Interviewer: A binder here must cover a greasy helical patch while accommodating the charged side chains beside it. The target is a phage head-tail adapter protein from Burkholderiaceae.

Target sequence: MFDPSVIWAAIAAVGMLKTAQVDGVADPVQIGFETPDLLELGAQVTVAEYQMEYRAQDLPDLARGSELAIDGSRYRVRRPPRRKGDGYFMIADLEEIK

Starting minibinder, 67 residues: QSIEEMVRRLESRRIRRFFFLVLRLKRIYEESPGDESPEVLEAKRKWRIVEPVYPNLIEYIRAIVNQ

Predicted structure:
Amino acid sequence: MFDPSVIWAAIAAVGMLKTAQVDGVADPVQIGFETPDLLELGAQVTVAEYQMEYRAQDLPDLARGSELAIDGSRYRVRRPPRRKGDGYFMIADLEEIK
Amino acid sequence: QSIEEMVRRLESRRIRRFFFLVLRLKRIYEESPGDESPEVLEAKRKWRIVEPVYPNLIEYIRAIVNQ
């Protein structure tokens, strides 16, 4: 993949991204939101851990302890975010909070 | 080798789901002329946004699958 921004824009255009409001960041950020239990063919398991995929350039200061809102629920970054692939994308493990 | 077969071989679940959605949008656009149901109108709206970059997306799949 030579230009990851093309894929990200296309993923956004088809509605596969969600909007995150990150504490301390003025503008909302488009992110990929996923839970581990979505893979169980519709079986619902209450998940203690969620994940957010994002472009490193959009949240350069995101760190363990950062708080954010997605779809009216609040989350906290559990661990230092990890790089994915060539470093254009990052993954943050999230825990749901009140 | 169909595009659908190449998509199935992608390792990334998010990317695979994305490409299956793109193929479904394309099919809906091509096979539902005159259908004005809200679901179809929304699918057509999304396809019109994706269509200009569709050749780039296909090139991306071919590059990944072939190496």

How are mutants compared?

Designer: Each faces the parent, the best design so far, and its mutations carry forward only if it wins. All structures, and all verdicts on binding, are computed rather than measured.

Interviewer: Binder Val50, in helix 3, only grazes target Ala13 and Val14. Does Val50→Ile make a weaker binder?

Designer: Not weaker, just equivalent in the prediction. Isoleucine rests against target Ala10 and Val14, but binder Ile49 loses target Ala13, so the changes may cancel.

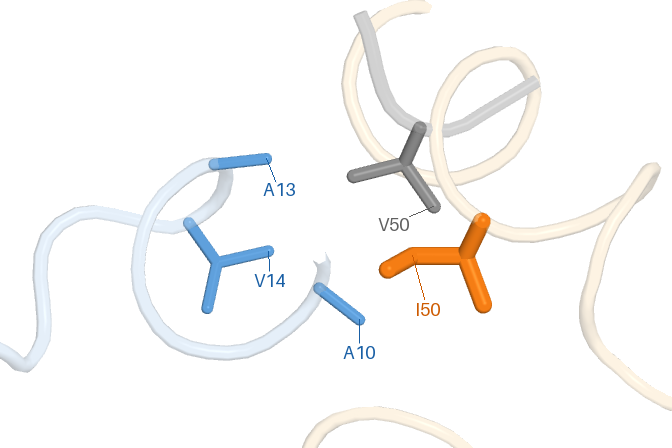
Val50→Ile beside target Ala10, Ala13 and Val14, with the old side chain gray, the new one orange and target residues blue. Throughout, dashed lines are the polar contacts of just the one model drawn; some don't hold up in repeat predictions, and the text doesn't count them.

Interviewer: Binder Arg13 brushes target Glu34, Lys46 lies against target Val14 and hydrogen-bonds to its backbone, and Tyr60 covers target Ile7. Is Arg13→Ile/Lys46→Trp/Tyr60→Val favourable or unfavourable?

Designer: Unfavourable, as modelled. No reliable bound arrangement emerges, so contacts cannot explain the loss, and no single mutation can be blamed.

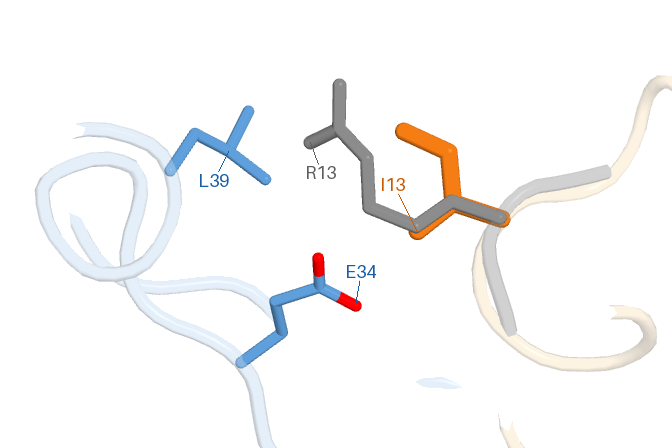
Arg13→Ile, overlaid on the parent's pose, near target Glu34 and Leu39.

Interviewer: Binder Arg14, in helix 2, touches target Gly32 and forms salt bridges with Glu34 and Glu53. If Arg14→Trp were built, would it beat the parent?

Designer: Most likely, by a large predicted margin, and it becomes the parent. The ring lies against target Trp8, Met16, Gly32, Phe33 and Glu53. The binder shifts, bringing its Glu11 to target Lys84 and Gly85, and its Ser12 into a hydrogen bond with target Glu53. Burying nonpolar surface probably repays more than salt bridges that compete with water.

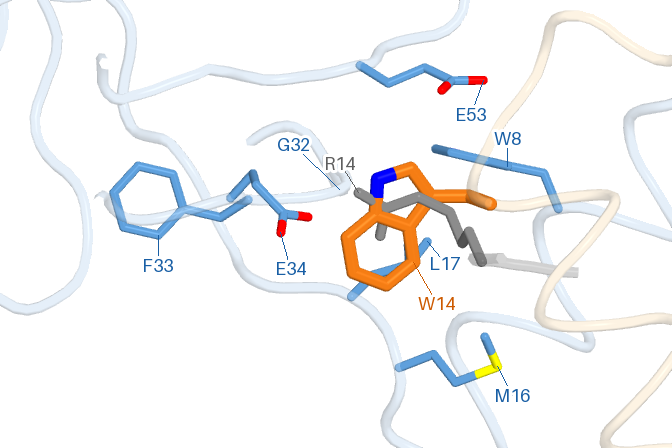
Arg14→Trp among target Trp8, Met16, Gly32, Phe33, Glu34 and Glu53.

Interviewer: Binder Glu11, in a loop, now touches target Lys84 and hydrogen-bonds to the Gly85 backbone. Might Glu11→Gln weaken binding?

Designer: No, predicted binding is similar, so the parent stays. Glutamine touches both residues, and binder Arg13 gains a hydrogen bond to target Gln51. The negative charge appears dispensable.

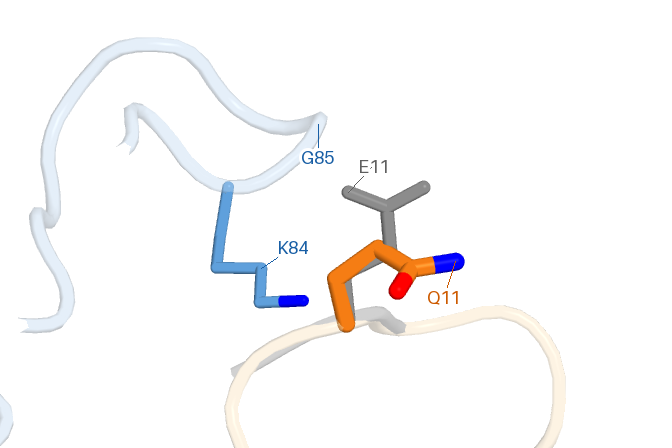
Glu11→Gln beside target Lys84 and Gly85.

Interviewer: Binder Trp14 occupies the patch around target Met16, Arg17 pairs with target Glu34, and Lys46 touches target Val14. Is Trp14→Ile/Arg17→Met/Lys46→Leu good or bad for binding?

Designer: Neither; it is modelled as neutral. Binder Ile14 meets target Ile11, Met16 and Glu53, hydrogen-bonding to the last through its own backbone. The methionine reaches target Met16, and the leucine keeps target Val14. Together these greasy contacts may substitute for the ring.

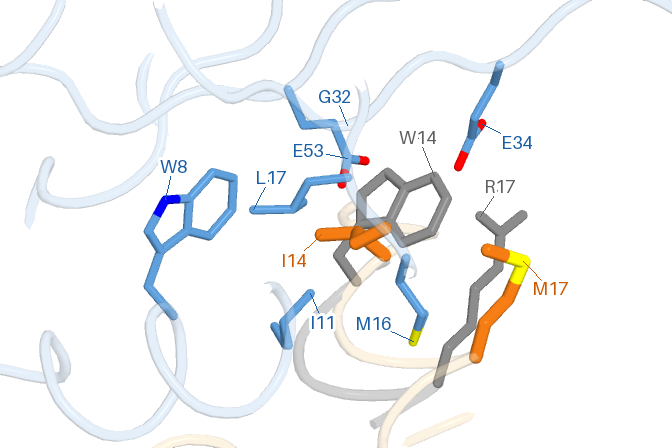
Trp14→Ile/Arg17→Met near target Trp8, Ile11, Met16, Glu34 and Glu53.

Interviewer: Binder Trp14 and Leu21 share target Met16, while Ile49 touches target Val14. Would Trp14→Arg/Leu21→Lys/Ile49→Lys outdo the parent?

Designer: Probably not; it is predicted to fall far short. Arginine pairs with target Glu53, binder Lys21 meets target Val14 and Met16, and Lys49 meets target Ala13. The binder shifts and its Glu11 and Ser12 lose their contacts. Losing tryptophan is a plausible cause, though the lysines may contribute.

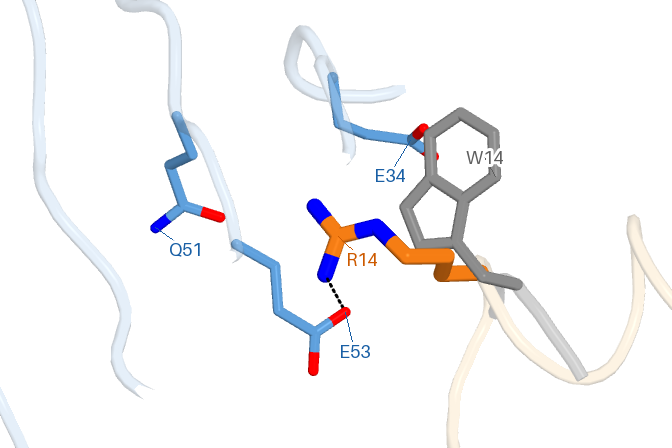
Trp14→Arg near target Glu34, Gln51 and Glu53, with the parent overlaid on the new pose.

Interviewer: Along binder helix 3, Ile49, Asn56 and Ile64 touch target Val14, Val6 and Asp86, respectively. Is Ile49→Lys/Asn56→Phe/Ile64→Ala favourable or unfavourable?

Designer: Neither, by prediction. Phenylalanine keeps target Val6, while lysine and alanine only skim target Ala13 and Asp86. Binder Leu21 also loses target Met16. Both isoleucines seem replaceable, unless the ring compensates.

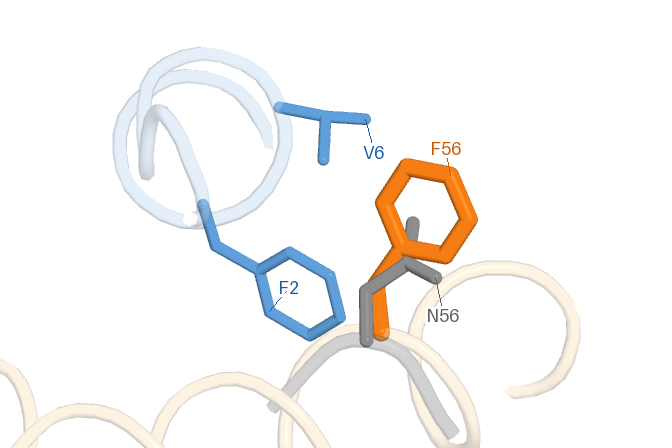
Asn56→Phe beside target Phe2 and Val6.

Interviewer: Binder Val53, on the same helix, sits against target Val6 and Ala10. I wonder whether Val53→Ile weakens binding.

Designer: It is computed to be equivalent. Isoleucine has the same partners, so its extra carbon apparently adds little.

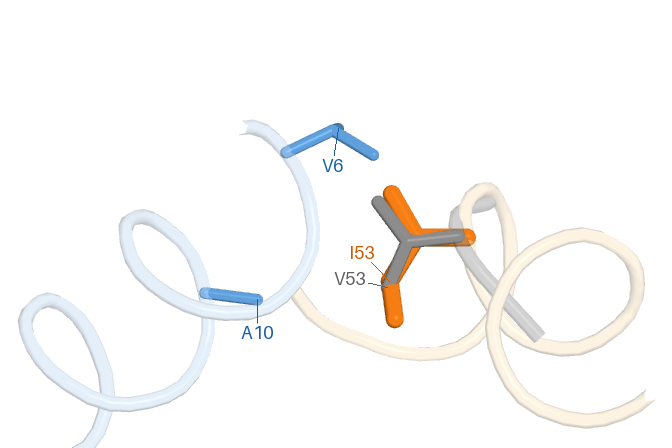
Val53→Ile beside target Val6 and Ala10.

Interviewer: One turn along, binder Leu57 touches target Ile7. Assuming Leu57→Ile were built, would it win?

Designer: Probably not; they are predicted to be even. The contact survives. Binder Trp14 gains target Ile11 while Phe18 loses target Ile7, among several adjustments that may offset one another.

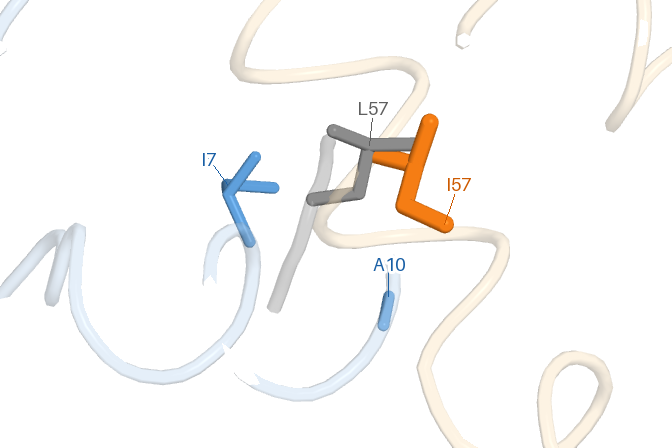
Leu57→Ile near target Ile7 and Ala10.

Interviewer: Leu57→Lys replaces that same neighbour of target Ile7 with a charged residue. Favourable or unfavourable?

Designer: It looks neutral in the model. Lysine finds no lasting partner, but the binder shifts, and its Ile3, Met6 and Val7 reach target Phe2. That may make up for the lost contact.

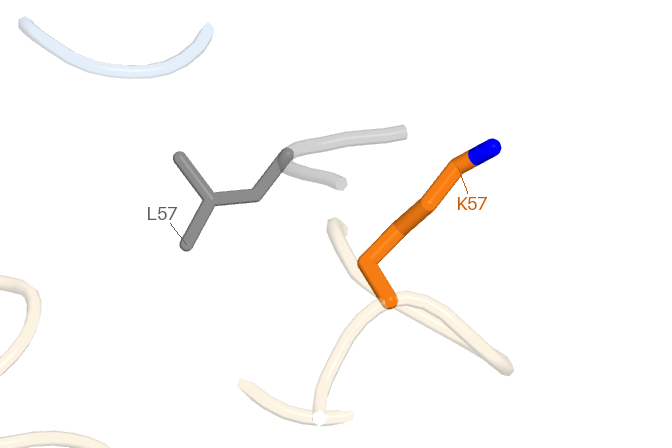
Leu57→Lys, with the parent overlaid on the new pose.

Interviewer: Binder Ile15, in helix 2, rests on target Phe89. Does Ile15→Val make a weaker binder?

Designer: Stronger, in fact, by prediction, and valine joins Trp14 in the parent. It still touches target Phe89, so the contacts do not explain the gain. Perhaps the smaller side chain fits more easily.

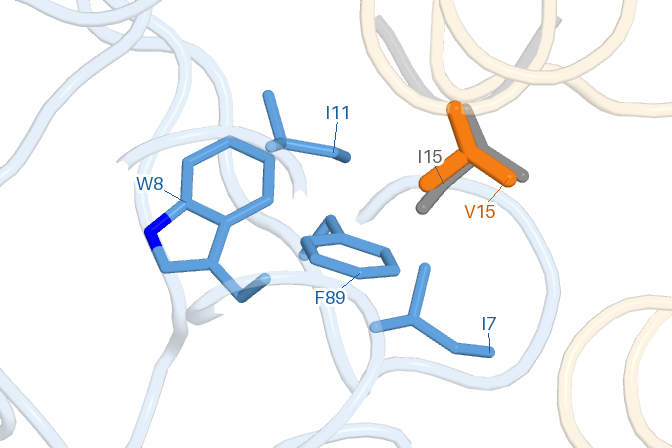
Ile15→Val among target Ile7, Trp8, Ile11 and Phe89.

Interviewer: Binder Val15 touches target Phe89, Arg17 pairs with target Glu34, and Glu59 meets target Phe2. Would Val15→Ile/Arg17→Lys/Glu59→Asp beat this parent?

Designer: Probably not; it is expected to fall short. All three contacts persist, but binder Phe18 loses target Val14. Restoring isoleucine probably costs something, although the other mutations cannot be cleared.

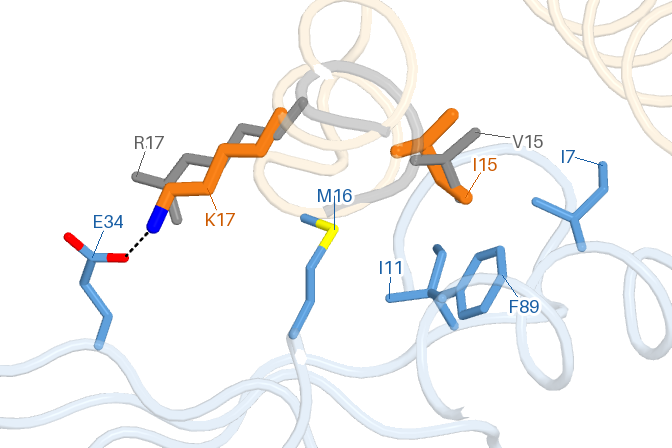
Val15→Ile/Arg17→Lys near target Ile7, Met16, Glu34 and Phe89.

Interviewer: Binder Ser12 and the Arg13 backbone hydrogen-bond to target Glu53. That arginine also pairs with target Glu34, while binder Ile49 grazes target Ala13 and Val14. Does Ser12→Val/Arg13→Leu/Ile49→Met help or hurt?

Designer: It hurts predicted binding greatly. The new side chains touch target Lys84, Val45 and Ala13, respectively, but those polar links vanish, as do binder Glu11's contacts. Stripping partners from the target's glutamates is a likely cost, though no mutation is isolated.

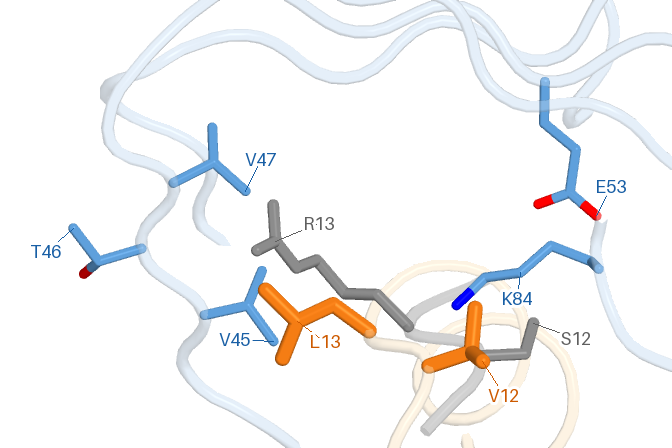
Ser12→Val/Arg13→Leu near target Val45, Glu53 and Lys84, with the parent overlaid on the new pose.

Interviewer: Binder Leu57 still lies against target Ile7. Might Leu57→Tyr weaken binding?

Designer: Yes, it is predicted to be far weaker. Tyrosine keeps that contact, but binder Val53 loses target Ala10. Since isoleucine and lysine are tolerated in the earlier parent, the rigid ring's bulk may be the trouble.

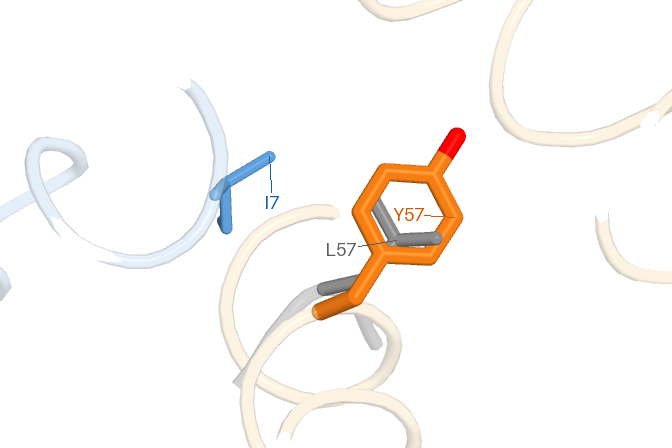
Leu57→Tyr beside target Ile7.

Interviewer: Binder Val7, in helix 1, and Tyr54 and Ala63, in helix 3, make no consistent contact with the target. If built, would Val7→Ala/Tyr54→Ile/Ala63→Val bind better?

Designer: Most likely, the prediction says, and all three carry forward. Binder Val63 reaches target Phe2, Val15 gains target Ile7, and Asn56 engages target Asp3. The other two mutations stay off the interface but could adjust how the helices settle, so the credit belongs to the set.

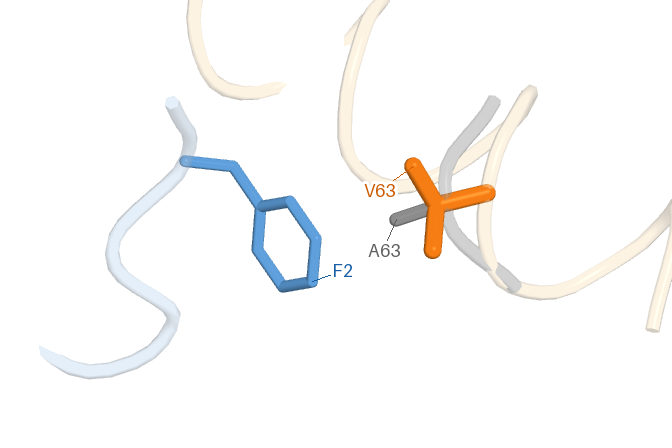
Ala63→Val beside target Phe2.

Interviewer: Binder Asn56 now touches target Phe2 and Asp3, hydrogen-bonding to the latter's backbone. Is Asn56→Phe alone favourable or unfavourable?

Designer: Neither; it is computed as neutral. The ring settles on target Val6 instead, apparently a fair exchange of a hydrogen bond for nonpolar contact.

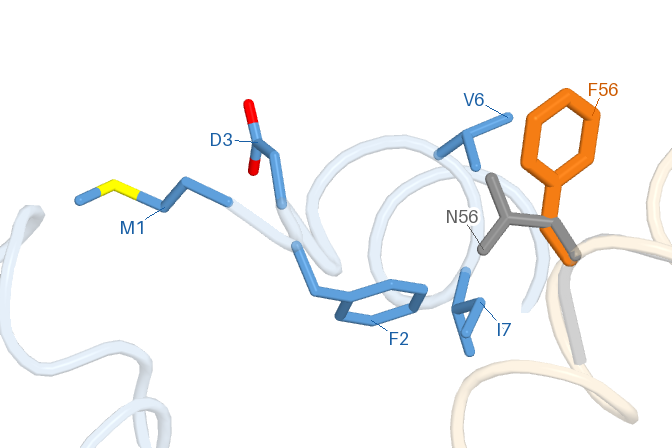
Asn56→Phe near target Phe2, Asp3 and Val6.

Interviewer: Binder Phe18, in helix 2, nestles among target Ile7, Ala10, Ile11, Val14 and Met16. Does Phe18→Trp make a weaker binder?

Designer: Yes, much weaker as modelled. Tryptophan loses target Val14, and binder Asn56 loses target Asp3. The hollow probably suits phenylalanine too closely to accept a larger ring.

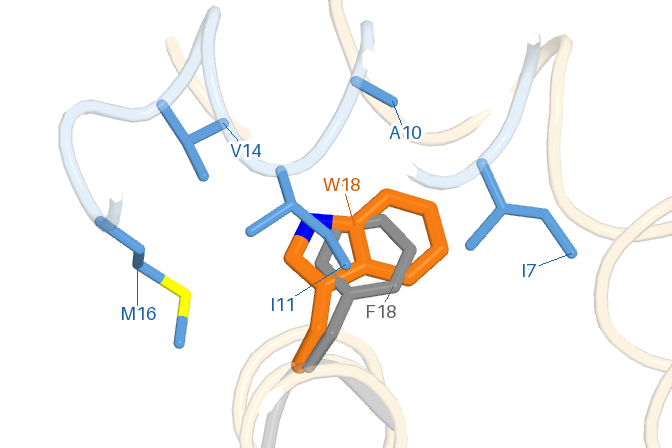
Phe18→Trp among target Ile7, Ala10, Ile11, Val14 and Met16.

Interviewer: Binder Val15 contacts target Ile7 and Phe89. Would Val15→Asn beat the parent?

Designer: Probably not; it falls far short in the prediction. Asparagine hydrogen-bonds to target Glu53 and Lys84, while binder Ser12 and Arg13 lose their bonds to that glutamate. It seems both to abandon a greasy patch and to compete with its neighbours.

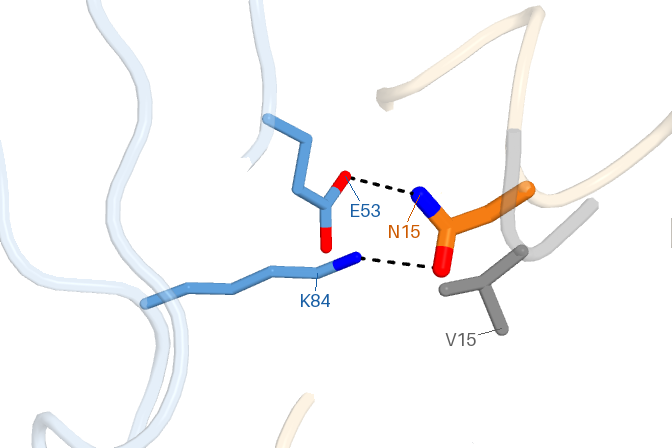
Val15→Asn near target Glu53 and Lys84, with the parent overlaid on the new pose.

Interviewer: Which design comes out best overall?

Designer: The one carrying Val7→Ala/Arg14→Trp/Ile15→Val/Tyr54→Ile/Ala63→Val. It is predicted to bind far better than the start, with a confidently modelled interface.

Final sequence: QSIEEMARRLESRWVRRFFFLVLRLKRIYEESPGDESPEVLEAKRKWRIVEPVIPNLIEYIRVIVNQ

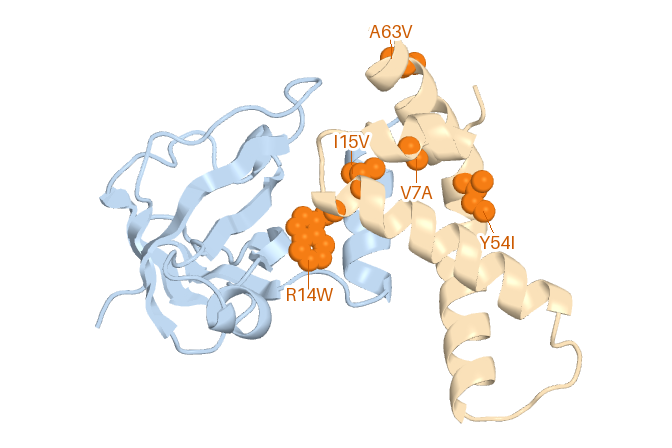
The final complex, target pale blue and binder pale orange, with side chains that differ from the start as orange spheres.

Interviewer: What does this target want from a binder?

Designer: The predictions favour a nonpolar core on binder helix 2: tryptophan at 14 beside target Trp8 and Met16, valine at 15 against target Ile7 and Phe89, and phenylalanine at 18 on the target helix. Isoleucine at 14 also serves, at least with accompanying mutations. Alongside, they favour polar partners for target Glu53, Gln51 and Glu34, supplied by binder Ser12, Arg13 and Arg17.

Binder helix 3 covers the target from Phe2 to Val14 and is more forgiving, accepting alternatives at 50, 53, 56 and 57. The models argue against arginine at 14, asparagine at 15, tryptophan at 18 and tyrosine at 57, and probably against making 12 and 13 greasy together.